Researcher: The target is the tetrapyrrole biosynthesis uroporphyrinogen III synthase domain-containing protein from Companilactobacillus.

Target sequence: MSGDSMAILITYPEDKFSEEMLAGLDKRRPLFLPLKRIEYLDFNQAIYQKVADADCLVVTSMLAIQALVKSDISTNKRIAVISPKAASLLRSFKFTNLIVSKIENRQSLVEQLNQIFTADQKVVFLKGNLASDLPLNAQVDNITVYKNVWTGTDRDEAIRKMAGLDFTKVLVTSPSAFYRLEEIMEIIPSQFMTTKYYTLGHTTQRIMTELGFDTYAPVHARNVLKQVILKMTREQ

Starting nanobody, numbered sequentially along the chain: QVQLVESGGGLVQAGGSLRLSCAASGSNFRTDIFGWYRQAPGKQRELVAAISSSGSTYYADSVKGRFTLSRDNAKNTVYLQMNSLKPEDTAVYYCNVGLGGDYWGQGTQVTVSS

The predicted pose of the binder on its target:
Amino acid sequence: MSGDSMAILITYPEDKFSEEMLAGLDKRRPLFLPLKRIEYLDFNQAIYQKVADADCLVVTSMLAIQALVKSDISTNKRIAVISPKAASLLRSFKFTNLIVSKIENRQSLVEQLNQIFTADQKVVFLKGNLASDLPLNAQVDNITVYKNVWTGTDRDEAIRKMAGLDFTKVLVTSPSAFYRLEEIMEIIPSQFMTTKYYTLGHTTQRIMTELGFDTYAPVHARNVLKQVILKMTREQ
Amino acid sequence: QVQLVESGGGLVQAGGSLRLSCAASGSNFRTDIFGWYRQAPGKQRELVAAISSSGSTYYADSVKGRFTLSRDNAKNTVYLQMNSLKPEDTAVYYCNVGLGGDYWGQGTQVTVSS
Repeated sequence: MSGDSMAILITYPEDKFSEEMLAGLDKRRPLFLPLKRIEYLDFNQAIYQKVADADCLVVTSMLAIQALVKSDISTNKRIAVISPKAASLLRSFKFTNLIVSKIENRQSLVEQLNQIFTADQKVVFLKGNLASDLPLNAQVDNITVYKNVWTGTDRDEAIRKMAGLDFTKVLVTSPSAFYRLEEIMEIIPSQFMTTKYYTLGHTTQRIMTELGFDTYAPVHARNVLKQVILKMTREQ
Repeated sequence: QVQLVESGGGLVQAGGSLRLSCAASGSNFRTDIFGWYRQAPGKQRELVAAISSSGSTYYADSVKGRFTLSRDNAKNTVYLQMNSLKPEDTAVYYCNVGLGGDYWGQGTQVTVSS
């Protein structure tokens, strides 16, 4: 394996990296392939009826917030969000009736909503296709408003972009990215012969470890991406 | 497919003004949300301002009162008027369709000297 073919695969969008991180990666031949494609779904009349009947809507991602803001949903509708940043954004777009999770995670939001809503009440969760349903006391309609998609064509295009490279390091940023990468590695295993694996957090690390991959994950919760990039660029 | 072209960046003294433009093609401009992001040296890309299809605007606290975002549906163009510029506003500014979606412009450099 010659040094001219050695590369680093990054399954995270390039726009998430600071100029400093990109400069540090530049000499290591980074290939940025998120291994996903986002498709937005239109709201139909059945969805609007469920929204009209709901006591609260829930959004837990910026992609779901985008779908909400683009829709014809009334700004008076009660919306539950996972973060203060999401709340600030929605207030600016004239949504006035907000519940904000006390702690910025899904479990805290669920606990809070279960204190507010009873089994007689209706909640609409505006979600991506890969998000788990919300385990609420209320009656939940789990409505997919965007899809994280991966087709054979998407896979073949990613493989084509990998041609001629031998990956010494791979950053894997989600469980879905790992499963899609694993599919690719089964097709072109010779390009991943001596690869070191890096993750952003415990969920992806645990899944990869259970499947026999030795992986790095950052120790501290702050500046996670920077920690990982420094680790990847300092090691051989 | 969507294409975004930013312009209007440059070098300016602190206290000065710049107007950034983002020309969009291949989008449903009238119904799309547009965001301006910036990426300063050593930092991650951050949302600076966003405008909904109805013209409602969001501004990050660091720029509120100094930056004004507008859209011109006839020209398929989004404008960021940046006043009272500070050295900490120095960054590459990017236009995005949505709130961090897949379609970005190439970026335009804004440099504010003290």

Modeller: All structures here are computed, and every statement about binding is a prediction from a modelled interface, not a measurement.

Researcher: The first trial makes p.Ile33Leu in the binder's CDR1 and p.Tyr58Val in CDR2. Ile33 packs against the target's Gln66, Val69 and Lys70, and Tyr58 against Ser88, Leu89, Ser92 and Phe93. What happens?

Modeller: A large predicted loss, with no reliable pose. Leucine branches differently and valine is much smaller than tyrosine, so either could loosen the fit against these helices.

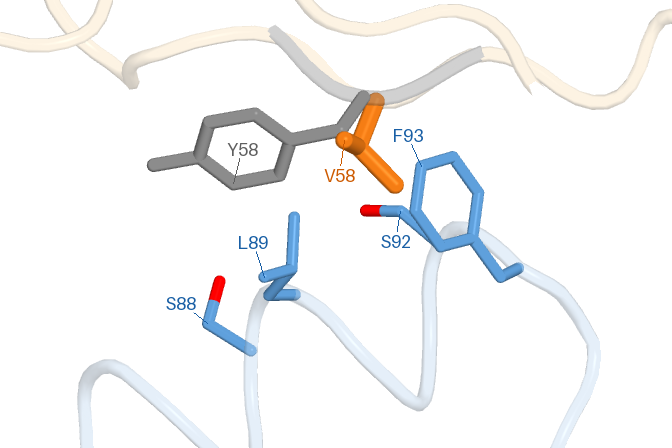
The p.Tyr58Val swap laid onto the earlier pose near Ser88, Leu89, Ser92 and Phe93, with the old side chain gray, the new one orange and target residues blue. These views use one predicted model apiece and draw its polar contacts as dashes; the description keeps to bonds found in a majority of the models.

Researcher: From the start again, what about p.Asp32Glu and p.Ser56Asn? Asp32 forms a salt bridge with the target's Lys70, and Ser56 touches its Phe93.

Modeller: This is predicted to bind better and becomes the running best. Glu32 keeps the salt bridge, while Asn56 reaches the target's Lys94 as well as Phe93. The longer reach of either side chain may help.

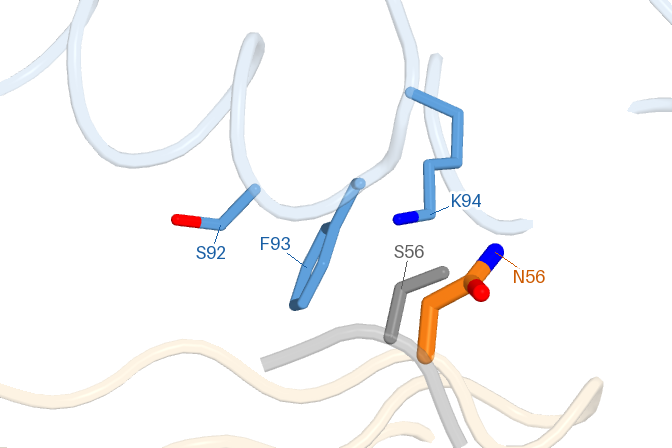
The p.Ser56Asn swap beside target Ser92, Phe93 and Lys94.

Researcher: Next are p.Asn56Ser and p.Tyr58Phe. Asn56 rests on the target's Phe93 and Lys94, and Tyr58 on Ser88, Leu89 and Ser92.

Modeller: The predicted effect is strongly negative. Phe58 keeps that packing, but Ser56 loses Lys94. The missing tyrosine hydroxyl might also matter beside the target's serines, though the contacts hardly explain so large a drop.

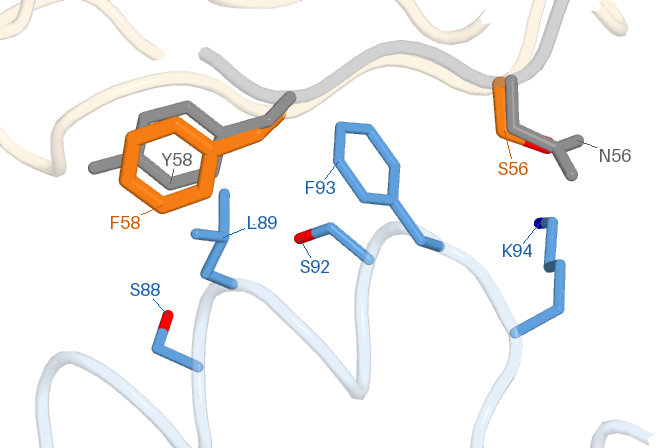
The p.Tyr58Phe and p.Asn56Ser swaps with target Ser88, Leu89, Ser92, Phe93 and Lys94.

Researcher: And p.Asn56Asp with p.Tyr58His, replacing the same residues and contacts?

Modeller: A predicted gain, and both join the running best. His58 keeps the packing, touches Phe93 and hydrogen-bonds to Ser92. Asp56 stays against Phe93 and Lys94. A polar ring plausibly suits the serines and a negative charge the lysine, but their contributions can't be separated.

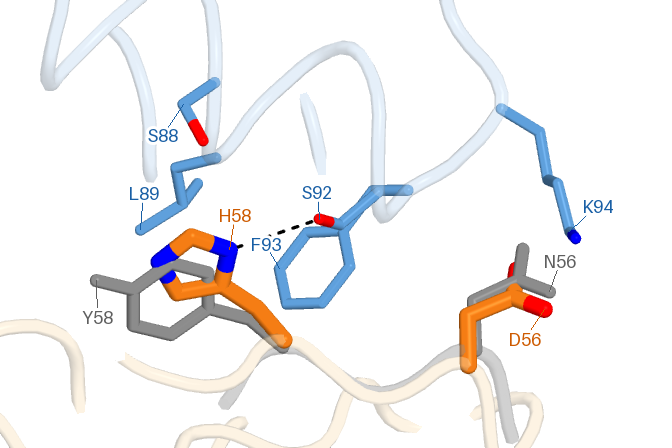
The p.Tyr58His and p.Asn56Asp swaps with target Ser88, Leu89, Ser92, Phe93 and Lys94.

Researcher: Now take p.Thr31Ile in CDR1 and p.Gly101Glu in CDR3. Thr31 grazes the target's Lys70, and Gly101 has no lasting contact.

Modeller: They are predicted to diminish binding sharply, and the pose becomes uncertain. Neither old residue offers much contact to lose, so altered loop shape is a possible cause.

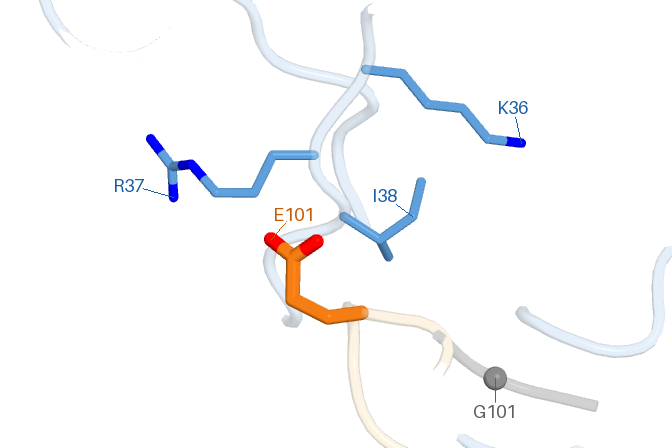
The p.Gly101Glu swap laid onto the earlier pose near target Lys36, Arg37 and Ile38.

Researcher: How do p.Glu32Gln and p.Ile33Val fare? Glu32 pairs with the target's Lys70, and Ile33 lies against Gln66, Val69 and Lys70.

Modeller: The variant is predicted to bind far worse, with no dependable placement. Neutral glutamine cannot form a salt bridge, and valine has less surface for packing, so both could contribute.

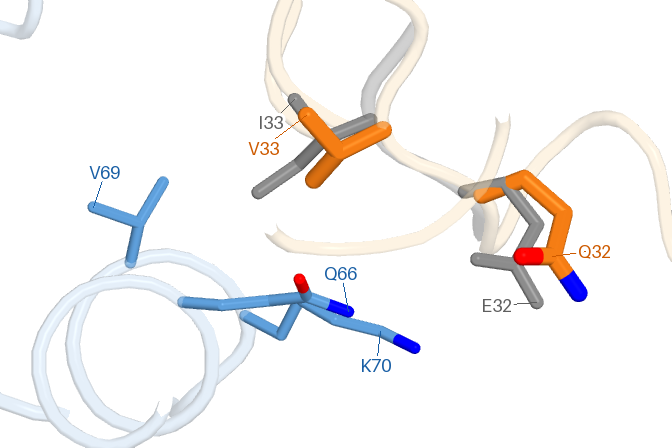
The p.Ile33Val and p.Glu32Gln swaps laid onto the earlier pose near target Gln66, Val69 and Lys70.

Researcher: The next trial combines p.Gly101Glu with p.Asp102Gly. Gly101 has no regular partner, and Asp102 only brushes the target's Ile38.

Modeller: The pair is predicted to be beneficial and is carried forward. Glu101 packs on the target's Leu63, while Gly102 makes no persistent contact. The binder's Ile33 gains Phe93, though its Leu99 loses a backbone hydrogen bond to Gln66. Moving the glycine and the acid may let CDR3 settle differently. Glu101 was also in the earlier predicted loss, so its partner swap seems to matter.

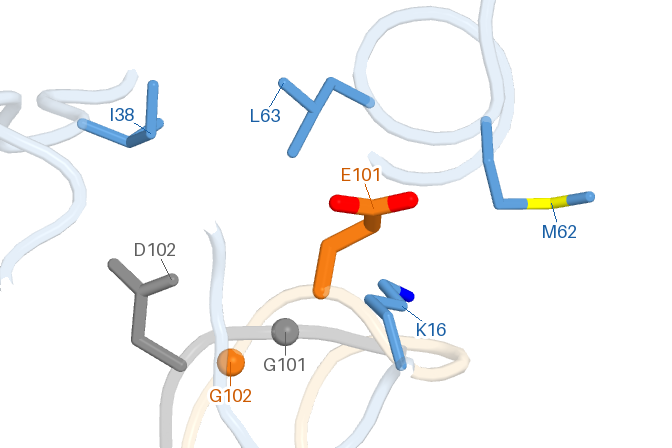
The p.Gly101Glu and p.Asp102Gly swaps with target Lys16, Ile38, Met62 and Leu63.

Researcher: What about p.Ala50Met and p.His58Trp in CDR2? Ala50 skims the target's Phe93. His58 packs on Ser88, Leu89 and Ser92 and hydrogen-bonds to Ser92.

Modeller: The predicted loss is large, and no clear pose emerges. Both replacements are bulkier and may crowd this helix, and tryptophan is unlikely to reproduce histidine's bonding geometry.

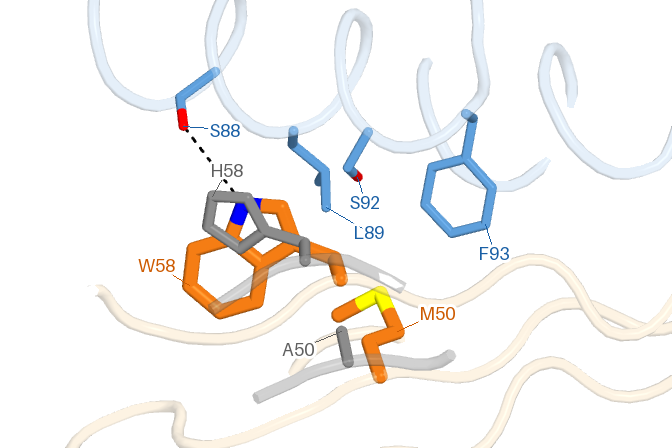
The p.His58Trp and p.Ala50Met swaps with target Ser88, Leu89, Ser92 and Phe93.

Researcher: Then p.Ala50Pro with p.Leu99Ile? Ala50 lightly touches the target's Phe93, while Leu99 in CDR3 nestles against Met62, Gln66 and Leu89.

Modeller: These are predicted to be strongly deleterious, leaving the binding mode unresolved. Proline may distort the strand leading into CDR2, and isoleucine, branched nearer the backbone, may fit poorly between the target's helices.

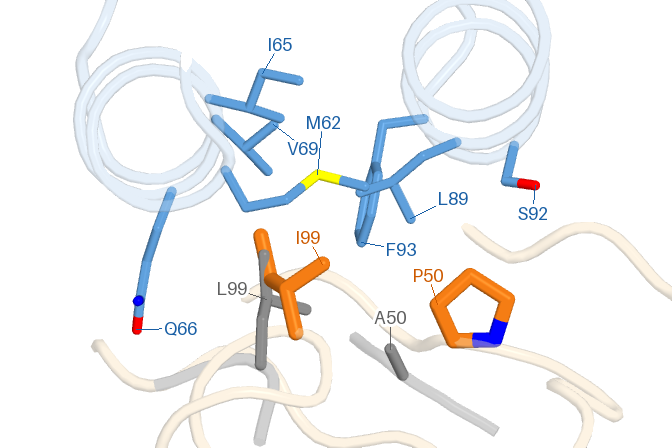
The p.Leu99Ile and p.Ala50Pro swaps near target Met62, Gln66, Leu89 and Phe93.

Researcher: Consider p.Thr31Ile with p.Glu32Met. Thr31 sits at the edge of the target's Lys70, and Glu32 makes the salt bridge to it.

Modeller: Predicted binding is much worse, without a trustworthy pose. As with glutamine, methionine removes the charge facing Lys70. But Ile31 has now appeared in another large predicted loss, so it is also a suspect.

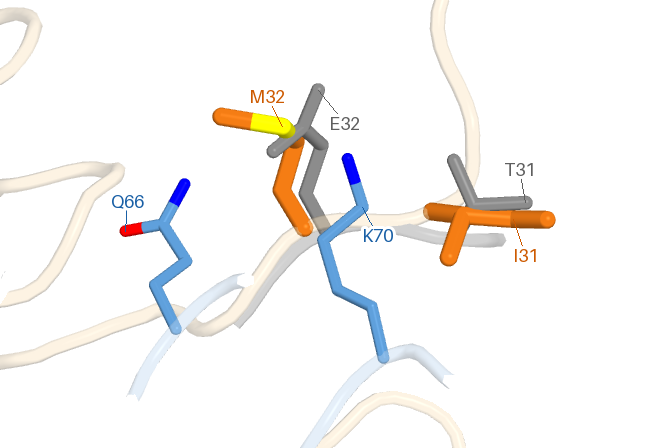
The p.Thr31Ile and p.Glu32Met swaps with target Gln66 and Lys70.

Researcher: And p.Thr31Glu with p.Glu101Leu? Thr31 has that faint contact with the target's Lys70, and Glu101 leans on Leu63.

Modeller: The predicted effect is negative, so the running best stands. Glu31 still only grazes Lys70. Leu101 touches Met62 as well as Leu63, and the binder's Leu99 regains its backbone bond to Gln66. These added contacts don't explain the loss, though the charge changes might.

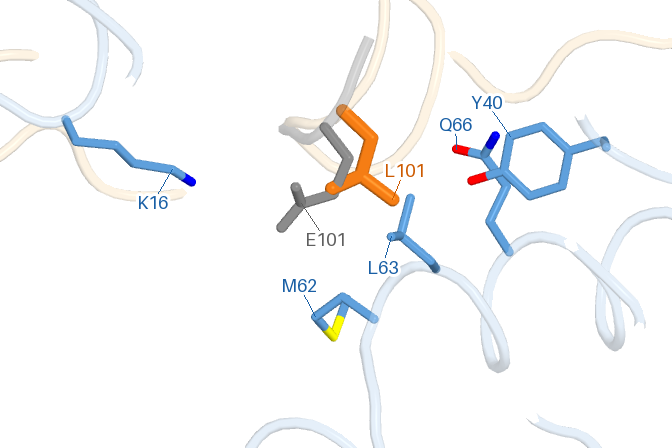
The p.Glu101Leu swap with target Lys16, Tyr40, Met62, Leu63 and Gln66.

Researcher: Next come p.Ser52Asp in CDR2 and p.Gly100Leu in CDR3. Ser52 lies against the target's Phe93, and Gly100 just reaches Lys16.

Modeller: A large predicted loss, and the complex has no convincing arrangement. Burying a charge against a phenyl ring is probably costly, and leucine could restrict a bend that glycine permits.

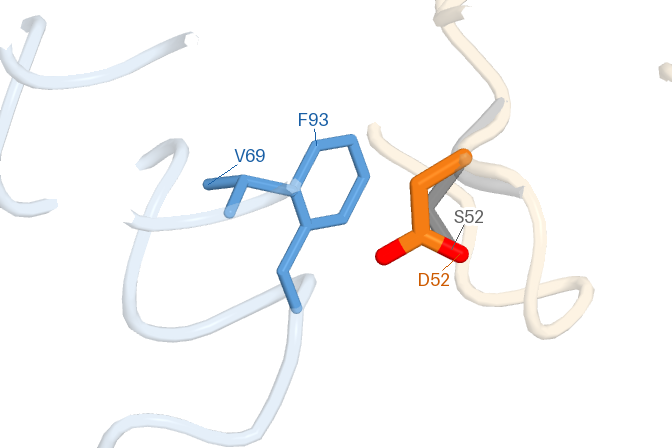
The p.Ser52Asp swap laid onto the earlier pose near target Val69 and Phe93.

Researcher: What of p.Ile51Trp and p.Ser52Tyr? Ile51 has only a glancing contact with the target's Phe93, where Ser52 packs.

Modeller: They are predicted to diminish binding greatly, and the placement is unreliable. There may be no room for tyrosine beside Phe93, and tryptophan could disturb the binder's own packing.

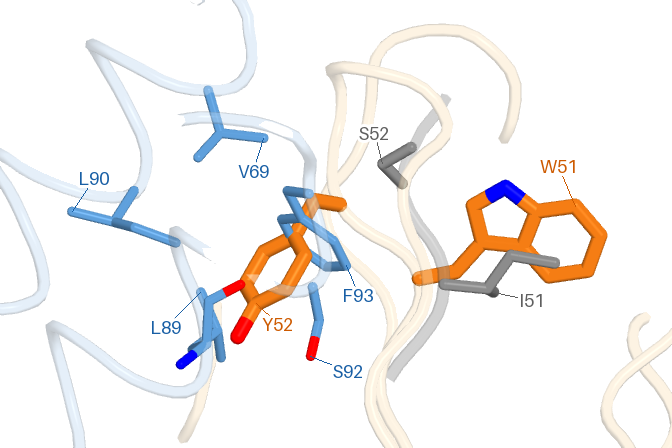
The p.Ser52Tyr and p.Ile51Trp swaps laid onto the earlier pose near target Val69, Leu89, Ser92 and Phe93.

Researcher: Another trial pairs p.Ile33Phe with p.Thr57Trp. Ile33 now contacts the target's Gln66, Val69, Lys70 and Phe93, while Thr57 brushes Ser92 and Phe93.

Modeller: It is predicted to bind far worse, with no settled pose. Variants with leucine, valine and phenylalanine at binder position 33 all fare poorly, suggesting a site shaped for isoleucine, although each has a second swap.

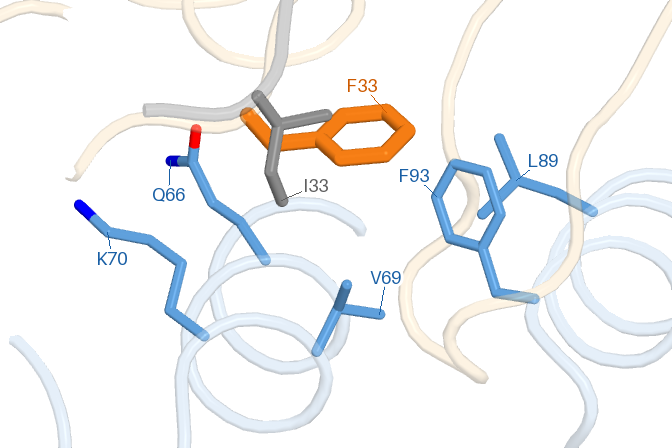
The p.Ile33Phe swap laid onto the earlier pose near target Gln66, Val69, Lys70, Leu89 and Phe93.

Researcher: How about p.Gly98Glu and p.Glu101Phe in CDR3? Gly98 hydrogen-bonds through its backbone to the target's Gln66, and Glu101 packs on Leu63.

Modeller: The predicted effect is heavily negative. Glu98 touches Gln66 but lacks the hydrogen bond. Phe101 contacts Met62 and Leu63, while the binder's Leu99 loses Met62. The added bulk may shift the loop, and like Leu101, Phe101 gains Met62 without an overall predicted benefit.

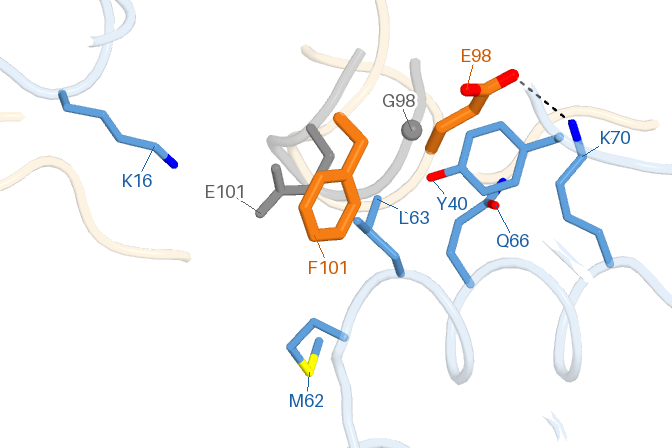
The p.Glu101Phe and p.Gly98Glu swaps near target Met62, Leu63, Gln66 and Lys70.

Researcher: And p.Gly100Lys with p.Glu101Thr? Gly100 is barely in touch with the target's Lys16, and Glu101 rests on Leu63.

Modeller: This is predicted to be very deleterious, and the pose is in doubt. As with leucine, a side chain at binder position 100 may hinder the bend. The added positive charge could also repel Lys16.

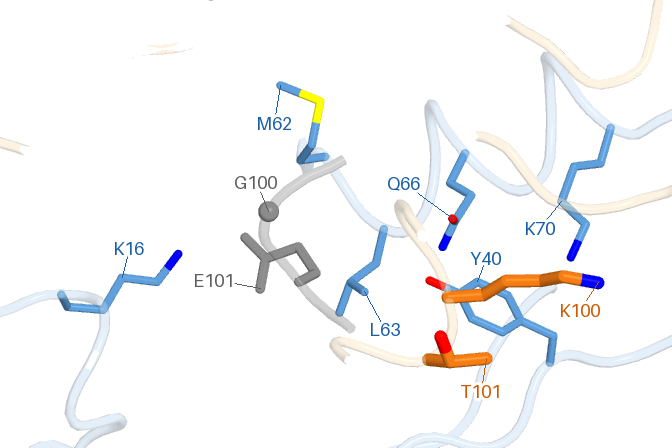
The p.Glu101Thr and p.Gly100Lys swaps laid onto the earlier pose near target Lys16, Met62, Leu63 and Gln66.

Researcher: What about p.Ile33Gln and p.Gly98Gln? Ile33 fits against the target's Gln66, Val69, Lys70 and Phe93, and Gly98's backbone bonds to Gln66.

Modeller: Here the predicted loss is large, with no credible pose. Polar glutamine probably suits Val69 and Phe93 less well than isoleucine, and a side chain at binder position 98 may again disturb the backbone bond.

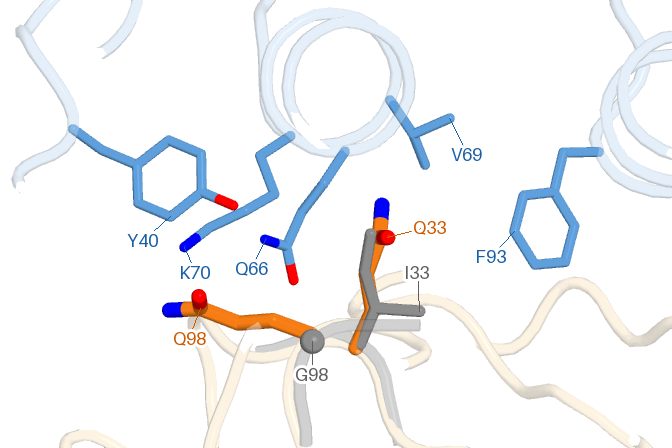
The p.Ile33Gln and p.Gly98Gln swaps laid onto the earlier pose near target Gln66, Val69, Lys70 and Phe93.

Researcher: Which design is best overall?

Modeller: The one carrying p.Asp32Glu, p.Ser56Asp, p.Tyr58His, p.Gly101Glu and p.Asp102Gly. It is predicted to bind far better than the start, and its modelled interface is confident.

Final sequence: QVQLVESGGGLVQAGGSLRLSCAASGSNFRTEIFGWYRQAPGKQRELVAAISSSGDTHYADSVKGRFTLSRDNAKNTVYLQMNSLKPEDTAVYYCNVGLGEGYWGQGTQVTVSS

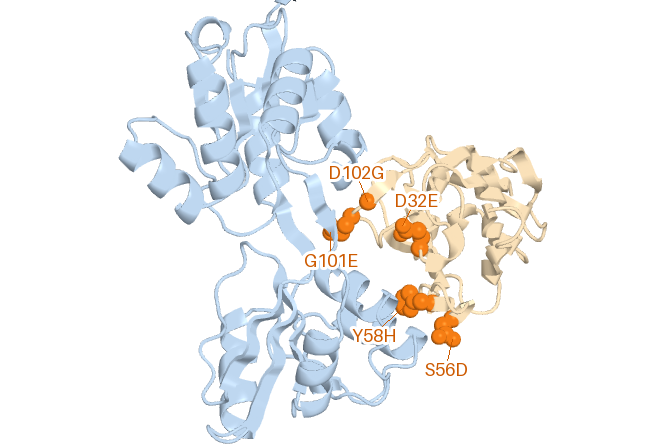
The whole final complex, with the target pale blue, the binder pale orange and side chains that differ from the start as orange spheres.

Researcher: So what does this target want from a binder?

Modeller: The predictions favor closely fitting hydrophobic side chains with polar ones around them. The binder's Ile33 packs on the target's Gln66, Val69, Lys70 and Phe93, and its Leu99 on Met62, Gln66 and Leu89. Around these, the favored binder residues are acidic Glu32 for Lys70, small Ser52 against Phe93, Asp56 beside Phe93 and Lys94, and His58, a polar ring that bonds to Ser92.

In CDR3, they favor Gly98 for its backbone bond to the target's Gln66, and Glu101 against Leu63, flanked by glycines. The unvaried framework also makes contacts: Gln39, Gly42 and Gln44 meet the target's Phe17, Glu19 and Ser18 respectively, while Arg45 and Trp104 meet Asp15.

The predictions argue against neutralizing binder position 32, reshaping Ile33 or Leu99, adding bulk at 50 to 52, replacing Gly98 or Gly100, or putting hydrophobic side chains at 31 or 101. Because every trial pairs its swaps, each of these preferences remains an inference.